Side-chain substitutions in a nanobody against the PLEKHB2 PH domain

The target was the PH domain of human pleckstrin homology domain-containing family B member 2 (PLEKHB2).

Target sequence: AFVKSGWLLRQSTILKRWKKNWFDLWSDGHLIYYDDQTRQNIEDKVHMPMDCINIRTGQECRDTQPPDGKSKDCMLQIVCRDGKTISLCAESTDDCLAWKFTLQDSRT

Starting nanobody, numbered sequentially along the chain: QVQLVESGGALVQPGGSLRLSCAASGFTDGIYIYSWYRQAPGKEREWVAAINSRGSRTSYEDSVKGRFTISRDDARNTVYLQMNSLKPEDTAVYYCARIIIGVGYNETYWGQGTQVTVSS

Predicted structure:
């Protein structure tokens, strides 16, 4: 079952540009994101219990700046075992809190 | 039907303490978060603290860490904000919010606010 779904801005690795992706967090800890809400094209997946070694939020985020018009309170980073960091920005502080708590819970 | 009612706002001296309460009624079960926000005159509303529905996870804005504590009492459907070591910069209207987490959306309900004034 879904725990949470919605849009998040994701920062590209090379050009550091913010791109909107549709994210699904499943109750089994799979986080899957797509080009858009039709879910036709998978961009990538993360298995939170197995792949995620840390979640950074707000001021803890490193090597990134919020997109124009967004506060640091909307920022999240998923740090993965393979060295990858996924930098994200939620729509609002409320949405960031919702993602933060559900992602933290999904690691267990 | 659904309602959040804040109370406990007062005038206090710098260094003082105050406990805010937020009583919730009319809400159904689900995945949700309680949060406190505040708004000082002429400024945008800013997030202060949050607690999940189980009470197992909390989060705080940097300027209040170590001074403020968010907590909840399930039996009374009430969320609290314990504010210690208060500073003039903490002067604001404090709002309680309940964020309902849904598939593809969130829904936020707000209380009416309670005034906190920190002044010597």
């Amino acid at each position: 079952a879904f725990v949470k779904s919605g849009w998040l801005l994701r920062q590209s690795t090379i050009l550091k540009r913010w791109k909107k992706n549709w994210f699904d967090l499943w109750s089994d800890g799979h986080l899957i994101y797509y080009d858009d809400q039709t879910r036709q094209n998978i961009e990538d997946k993360v298995h939170m219990p197995m792949d995620c070694i840390n979640i950074r939020t707000g001021q803890e985020c490193r090597d990134t700046q919020p997109p124009d018009g967004k506060s640091k309170d909307c920022m999240l980073q998923i740090v993965c075992r393979d060295g990858k960091t996924i930098s994200l920005c939620a729509e609002s502080t409320d949405d960031c809190l919702a993602w933060k708590f559900t992602l933290q819970d999904s690691r267990t | 039907q659904v309602q959040l009612v804040e109370s406990g706002g007062a005038l206090v001296q710098p260094g003082g303490s105050l406990r805010l309460s937020c009583a919730a009624s009319g809400f159904t079960d689900g995945i949700y978060i309680y949060s406190w926000y505040r708004q000082a005159p002429g400024k945008e509303r800013e997030w202060v603290a949050a607690i999940n529905s189980r009470g197992s996870r909390t989060s705080y804005e940097d300027s209040v860490k170590g001074r403020f504590t968010i907590s909840r009492d399930d039996a009374r459907n009430t969320v609290y904000l314990q504010m210690n070591s208060l500073k003039p910069e903490d002067t604001a209207v404090y709002y309680c919010a309940r964020i309902i987490i849904g598939v593809g959306y969130n829904e936020t309900y707000w209380g009416q606010g309670t005034q906190v004034t920190v002044s010597s």

All structures and outcomes described here were predicted by computation, and none was tested experimentally.

The first mutant, V103Y in CDR3, had a predicted affinity about level with that of the parent sequence, the best design at that point. Valine lay against target F2, and the larger tyrosine found no further partner, while binder D62 lost contact with target Q59. The substitution was not kept.

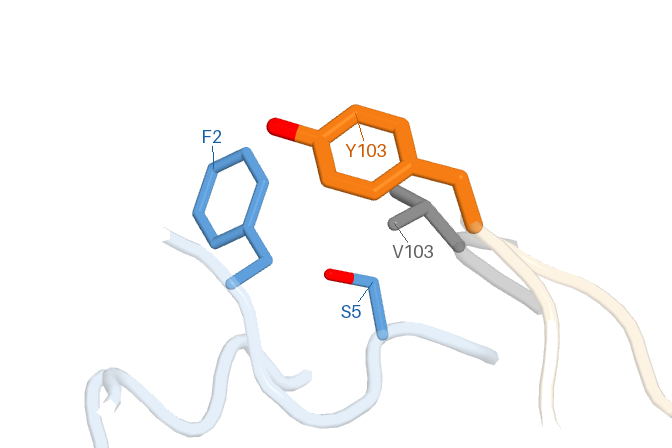
V103Y near target F2 and S5, with the old side chain in gray, the new one in orange and target residues in blue. Dashes in these pictures mark polar contacts in a single prediction; only those that persist from model to model count as bonds in the text.

I51V+I99L left the binder's modelled hold on the target looser. In CDR2, either residue at 51 only grazed target F101. In CDR3, leucine kept the contact of I99 with target D94 and also reached A98, but binder D62 lost its hydrogen bond to target Q59. These small shifts did not clearly explain the decline, and the pair was discarded.

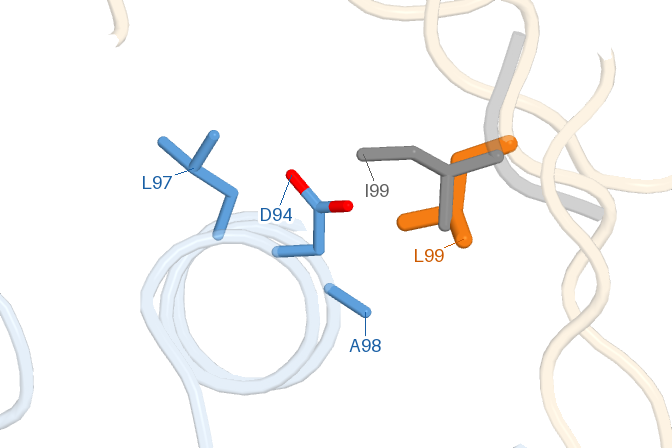
I99L with target D94, L97 and A98.

Computed binding after V103Y+T108V remained comparable, and the parent sequence stood. This time the tyrosine spread across target F2, S5 and W22 and hydrogen-bonded to R39. Further along CDR3, valine touched target D94 but lacked the hydroxyl through which T108 had bonded to it, and framework Y37 also lost its bond to D94. The gain at one site may have offset the loss at the other.

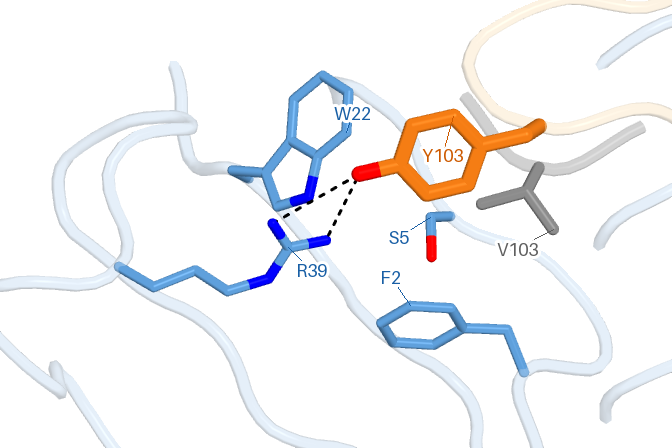
V103Y with target F2, S5, W22 and R39.

With S35D+R57K applied, predicted binding was greatly reduced, and both were rejected. S35 in CDR1 had sat at the edge of target L97. R57 in CDR2 had rested against target F101, Q104 and D105, with a hydrogen bond to the Q104 backbone and a salt bridge to D105. The mutant could not be placed reliably on the target, so its contacts were unknown. A carboxylate beside leucine and the loss of arginine's broad guanidinium group were both plausible costs.

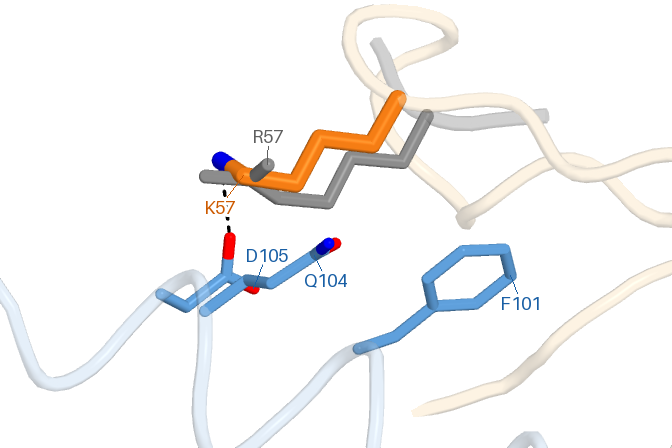
R57K with target F101, Q104 and D105.

After I99N+T108R, the binder was expected to hold the target more loosely than the parent sequence did. Both new CDR3 residues engaged target D94: asparagine added a hydrogen bond where isoleucine had simply touched, and arginine replaced threonine's hydrogen bond with a salt bridge. Binder D62 lost its bond to target Q59. Polar groups must shed water to pair, and perhaps the new bonds did not repay that cost. Neither substitution was kept.

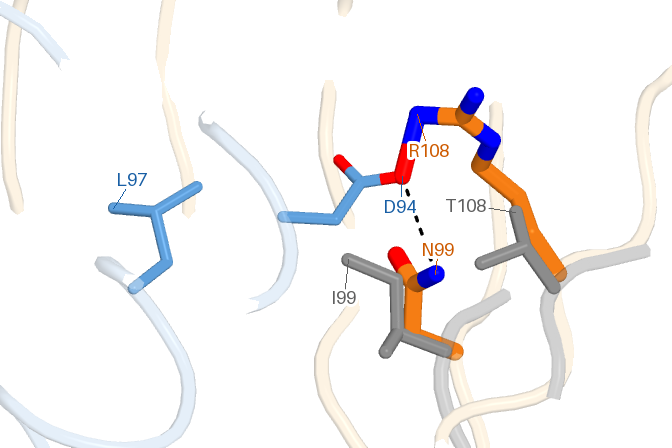
I99N+T108R with target D94 and L97.

The predicted affinity of the I33P+S59L+Y105K mutant sank far below that of the parent sequence. I33 in CDR1 had covered L97, A98 and F101 on a target helix, whereas proline reached only F101. Leucine at 59 in CDR2 lay against target K100 and F101 but could not reproduce serine's hydrogen bond to K100, and lysine at 105 in CDR3 gave up a marginal contact with target S5. The first two losses seemed the likelier causes, and the set was dropped.

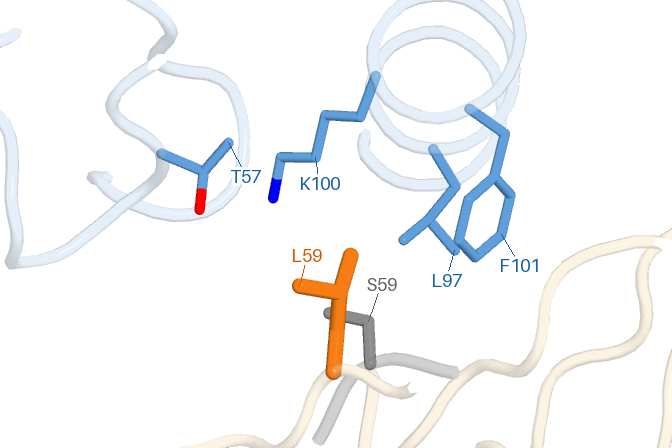
S59L with target L97, K100 and F101.

I51R+N52F+N106Y left the modelled hold about as it was. Binder position 51 stayed peripheral, while phenylalanine at 52 in CDR2 kept contact with target F101 and added D105. Tyrosine at 106 in CDR3 exchanged hydrogen bonds to target K4 and D95 for packing against D94 and D95, and binder R57 lost its bond to the target Q104 backbone. Added surface contact may have balanced the lost bonds. The parent sequence was retained.

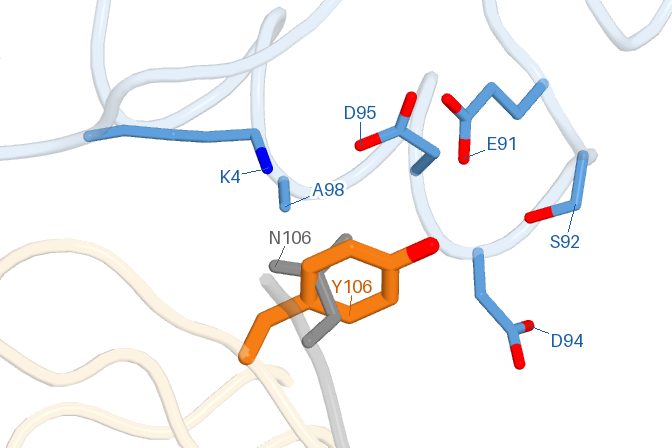
N106Y with target K4, D94, D95 and A98.

Predicted binding improved after G102H, and this mutant became the parent sequence. The CDR3 glycine had brushed target S5, histidine only skimmed V3 and K4, and binder D62 lost its hydrogen bond to target Q59. The contacts therefore did not explain the gain. One possibility was that replacing a flexible glycine steadied the loop.

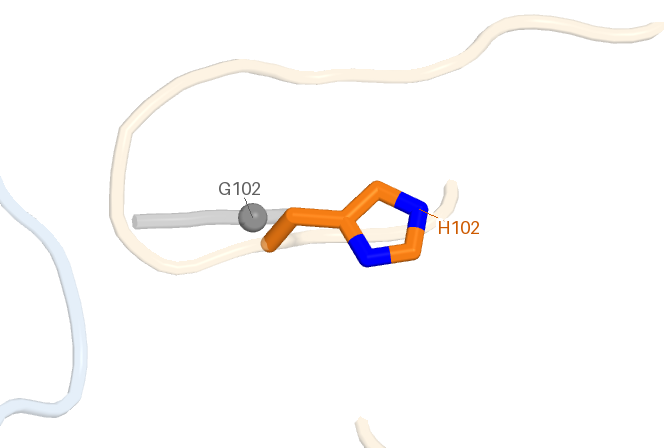
G102H, with no target residue close enough to be drawn.

With I33Y+H102E+V103Y applied, computed binding was reduced, and none was adopted. Y33 preserved the contacts with target L97, A98 and F101 and bonded to the D94 backbone. Y103 traded valine's backbone bond with target S5 for wider packing and hydrogen bonds to W22 and R39. However, E102 had no stable partner, and framework W47 lost target D73 and T93. The bulk at 33 or the charge at 102 could have been responsible.

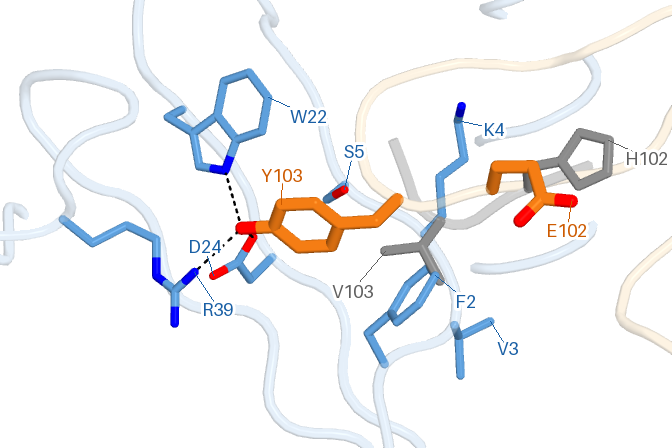
V103Y and H102E with target F2, K4, S5, W22 and R39.

After I33M+S35L+V103Y, the binder was predicted to hold the target more tightly than the parent sequence did, and all three were carried forward. Flexible, nonpolar methionine covered target L97, A98 and F101 as isoleucine had, while L35 made only glancing contact with D94 and L97. Y103 gave up the backbone bond to target S5 but lay across F2, S5 and W22 and hydrogen-bonded to W22, D24 and R39. Binder I31 also reached target V3. This mutant alone could not apportion the credit.

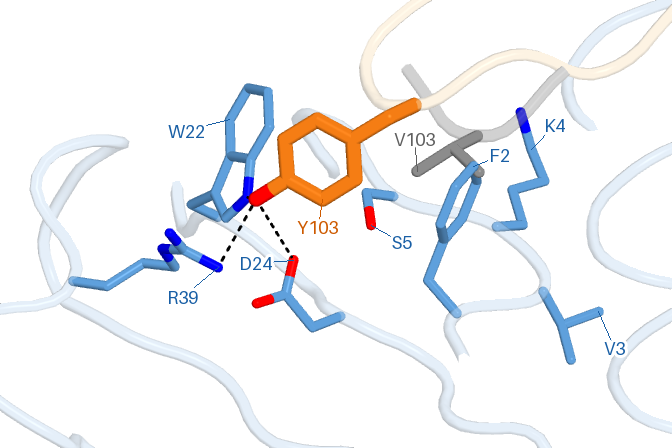
V103Y with target F2, S5, W22, D24 and R39.

The computed affinity of the I31G+Y103P mutant fell below that of the parent sequence. Glycine in CDR1 lost the contact of I31 with target V3, and proline retained none of the tyrosine's packing or hydrogen bonds. Binder Y32 gained contacts with target F101 and T102, apparently too little to compensate, and the pair was set aside.

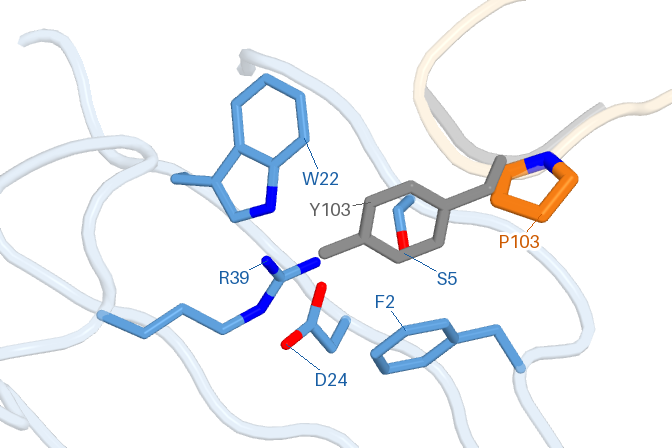
Y103P with target F2, S5, W22, D24 and R39.

Y103V alone left the predicted hold looser, so tyrosine stayed. Valine reached only target F2, giving up the ring's contacts with S5 and W22 and the bonds to W22, D24 and R39, although binder G104 formed a backbone bond with target S5. This single reversion showed that tyrosine contributed in this background, probably by bringing an aromatic ring and a hydroxyl to a partly aromatic, partly polar surface.

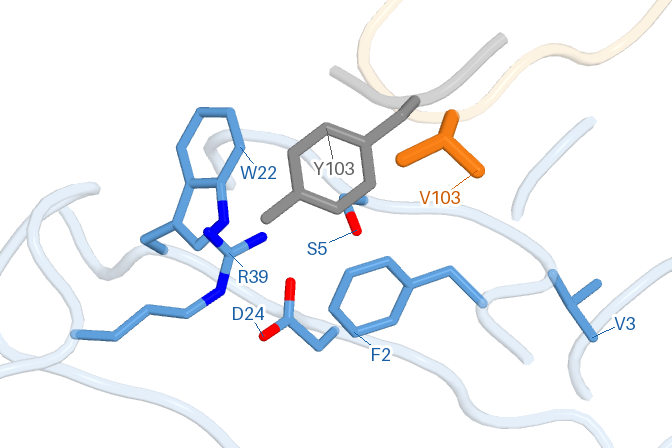
Y103V with target F2, S5, W22, D24 and R39.

Modelled binding deteriorated after G104Y in CDR3, and the parent sequence was unchanged. The new ring settled against target S5 and W22, which glycine had scarcely reached. Its neighbor Y103 gained a backbone bond to S5 but lost both its packing and its hydrogen bond with W22, and binder I31 lost target V3. The adjacent tyrosines appeared to compete for one surface.

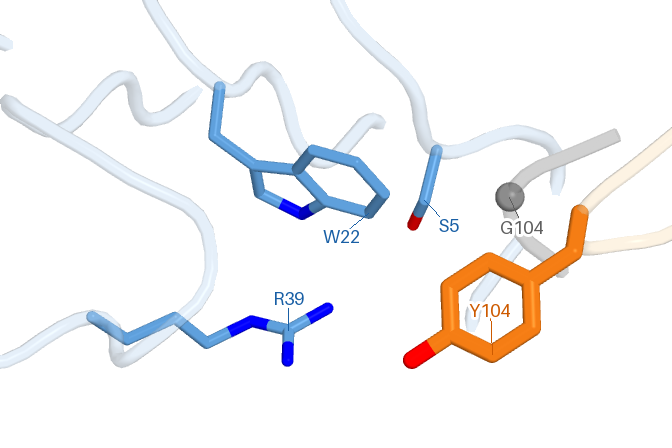
G104Y with target S5, W22 and R39.

With I99N applied, predicted binding was sharply reduced, and isoleucine was retained. It had rested against target D94, whereas asparagine only grazed D94 and A98. Elsewhere in CDR3, I101 lost target A98, and Y103 lost its contact with S5 and its bond to W22. New contacts from binder M33, L35 and T108 to D94 did not compensate. Isoleucine may have supported the shape of the loop, a role that would explain a nonpolar residue being preferred opposite an aspartate.

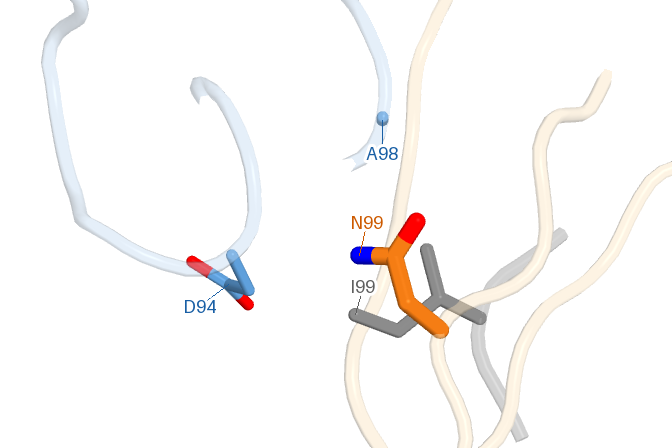
I99N with target D94 and A98.

After Y103V+G104Y, the binder was expected to hold the target more tightly, and the double mutant became the parent sequence. V103 touched target F2 and made a backbone hydrogen bond with S5. Y104, replacing a glycine that had hardly engaged the target, took over the packing against S5 and W22 and the bond to R39. Framework W47 also regained target D73. Each substitution had been unfavorable alone in the same background, so their effects were coupled. The smaller residue at 103 presumably made room for the ring at 104.

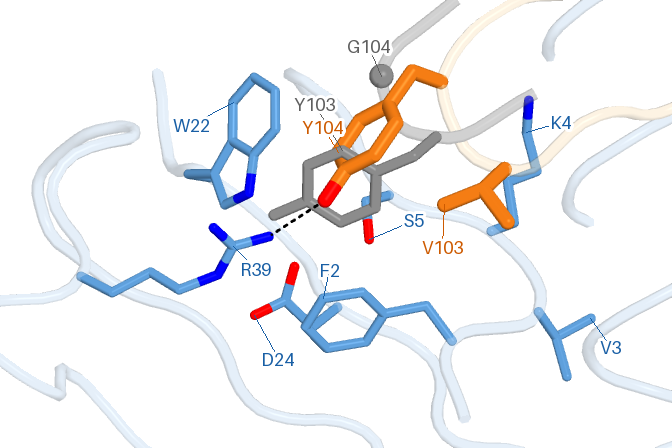
Y103V+G104Y with target F2, S5, W22 and R39.

The predicted affinity of the L35V+R54H+S59F mutant dropped far below that of the parent sequence. Binder position 35 remained marginal to target L97, but histidine at 54 in CDR2 lost arginine's salt bridge to target D105. Phenylalanine at 59 replaced the hydrogen bond to target K100 with packing against K100, F101 and Q104. Binder W47, A50 and R57 each lost a contact with the helix, suggesting that the larger ring displaced its neighbors, although its effect was not isolated. The set was rejected.

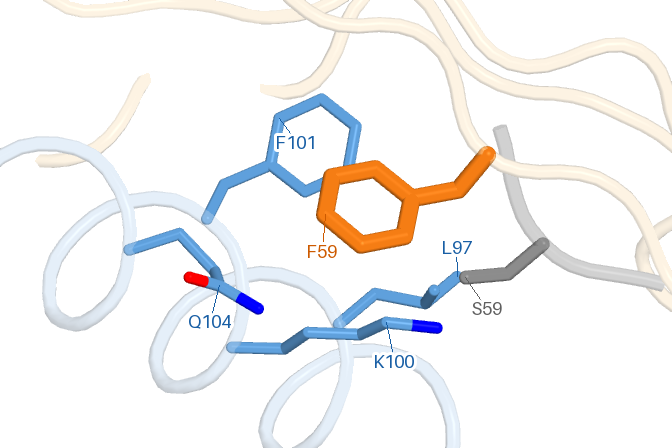
S59F with target L97, K100, F101 and Q104.

M33W left the modelled hold much looser, so methionine remained. It had spanned target L97, A98 and F101, but tryptophan met only F101. Binder W47 also lost target D73 and T93, and binder A50 lost L97. The rigid indole was probably too large to let the nanobody sit closely against the helix.

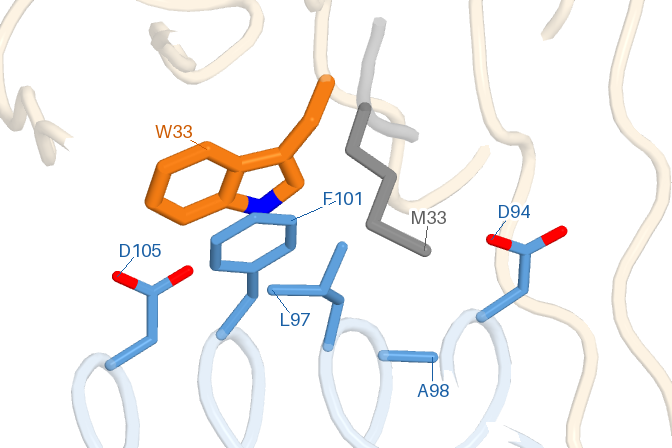
M33W with target L97, A98 and F101.

Computed binding deteriorated greatly after N52T+R54Y+N106S, and none was kept. Threonine preserved the contact of N52 with target F101. Tyrosine at 54 touched target D105 but could not form arginine's salt bridge, and the shorter serine at 106 lost the hydrogen bonds to target K4 and D95. Removing polar links at two separate sites was a likely explanation.

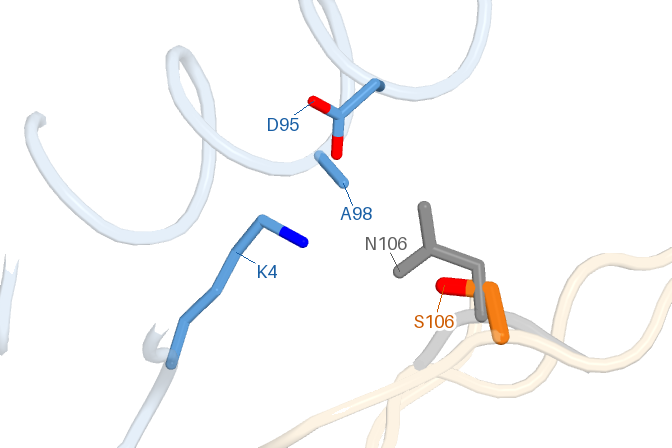
N106S with target K4, D95 and A98.

After M33T+V103P, the binder was predicted to hold the target far more loosely than the parent sequence did. The short, polar threonine kept target F101 but lost L97 and A98, and binder A50 also parted from L97. Proline retained a backbone bond with target S5 but lost valine's contact with F2. Reduced nonpolar coverage at either site could have accounted for the decline, and the pair was discarded.

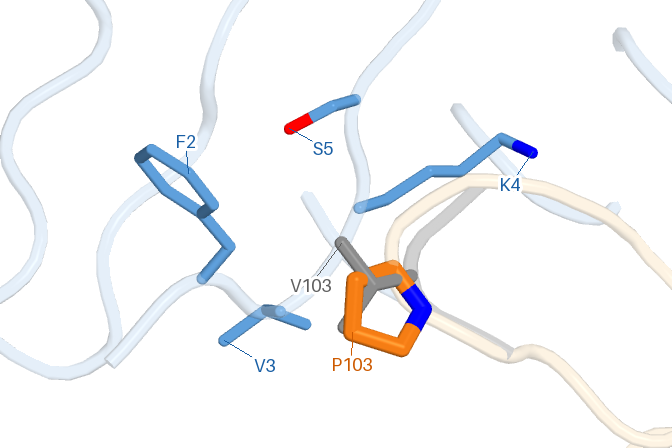
V103P with target F2, V3, K4 and S5.

The best design overall carried I33M+S35L+G102H+G104Y, with position 103 back at its original valine, and was predicted to bind far better than the starting nanobody.

Final sequence: QVQLVESGGALVQPGGSLRLSCAASGFTDGIYMYLWYRQAPGKEREWVAAINSRGSRTSYEDSVKGRFTISRDDARNTVYLQMNSLKPEDTAVYYCARIIIHVYYNETYWGQGTQVTVSS

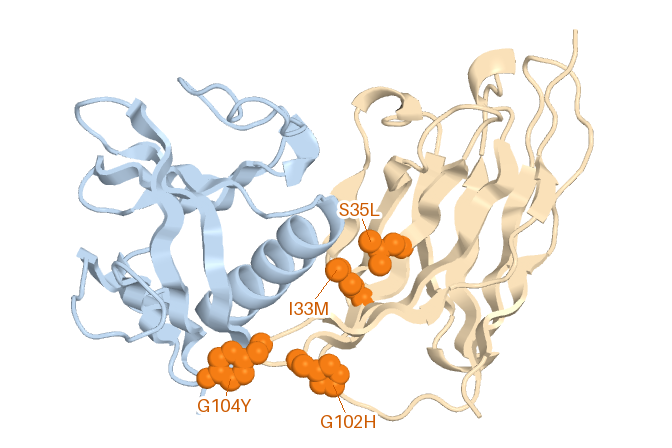
The final complex, with the target in pale blue, the binder in pale orange and the side chains that differ from the start as orange spheres.

The predictions favored close nonpolar coverage of target L97, A98 and F101, supplied by binder M33, W47, A50 and I101. Position 33 suited a medium-sized hydrophobic side chain, methionine or isoleucine, and position 99 did best with isoleucine. Around this core, the best design kept polar pairings from binder R54 to target D105, S59 to K100, and N106 to K4 and D95, although tyrosine at 106 was tolerated in one combination. At target S5, W22 and R39, the predictions favored a single tyrosine from position 103 or 104, best placed at 104 with V103 against F2. Histidine was preferred to glycine at 102.

The predictions argued against tryptophan at 33, asparagine at 99, and tyrosines at both 103 and 104. Mutants with proline, threonine or tyrosine at 33, a large hydrophobic residue at 59, proline at 103 or no arginine at 54 also fared poorly, though always alongside other substitutions. On the whole, the models favored side chains that fitted the target while leaving their neighbors' contacts in place.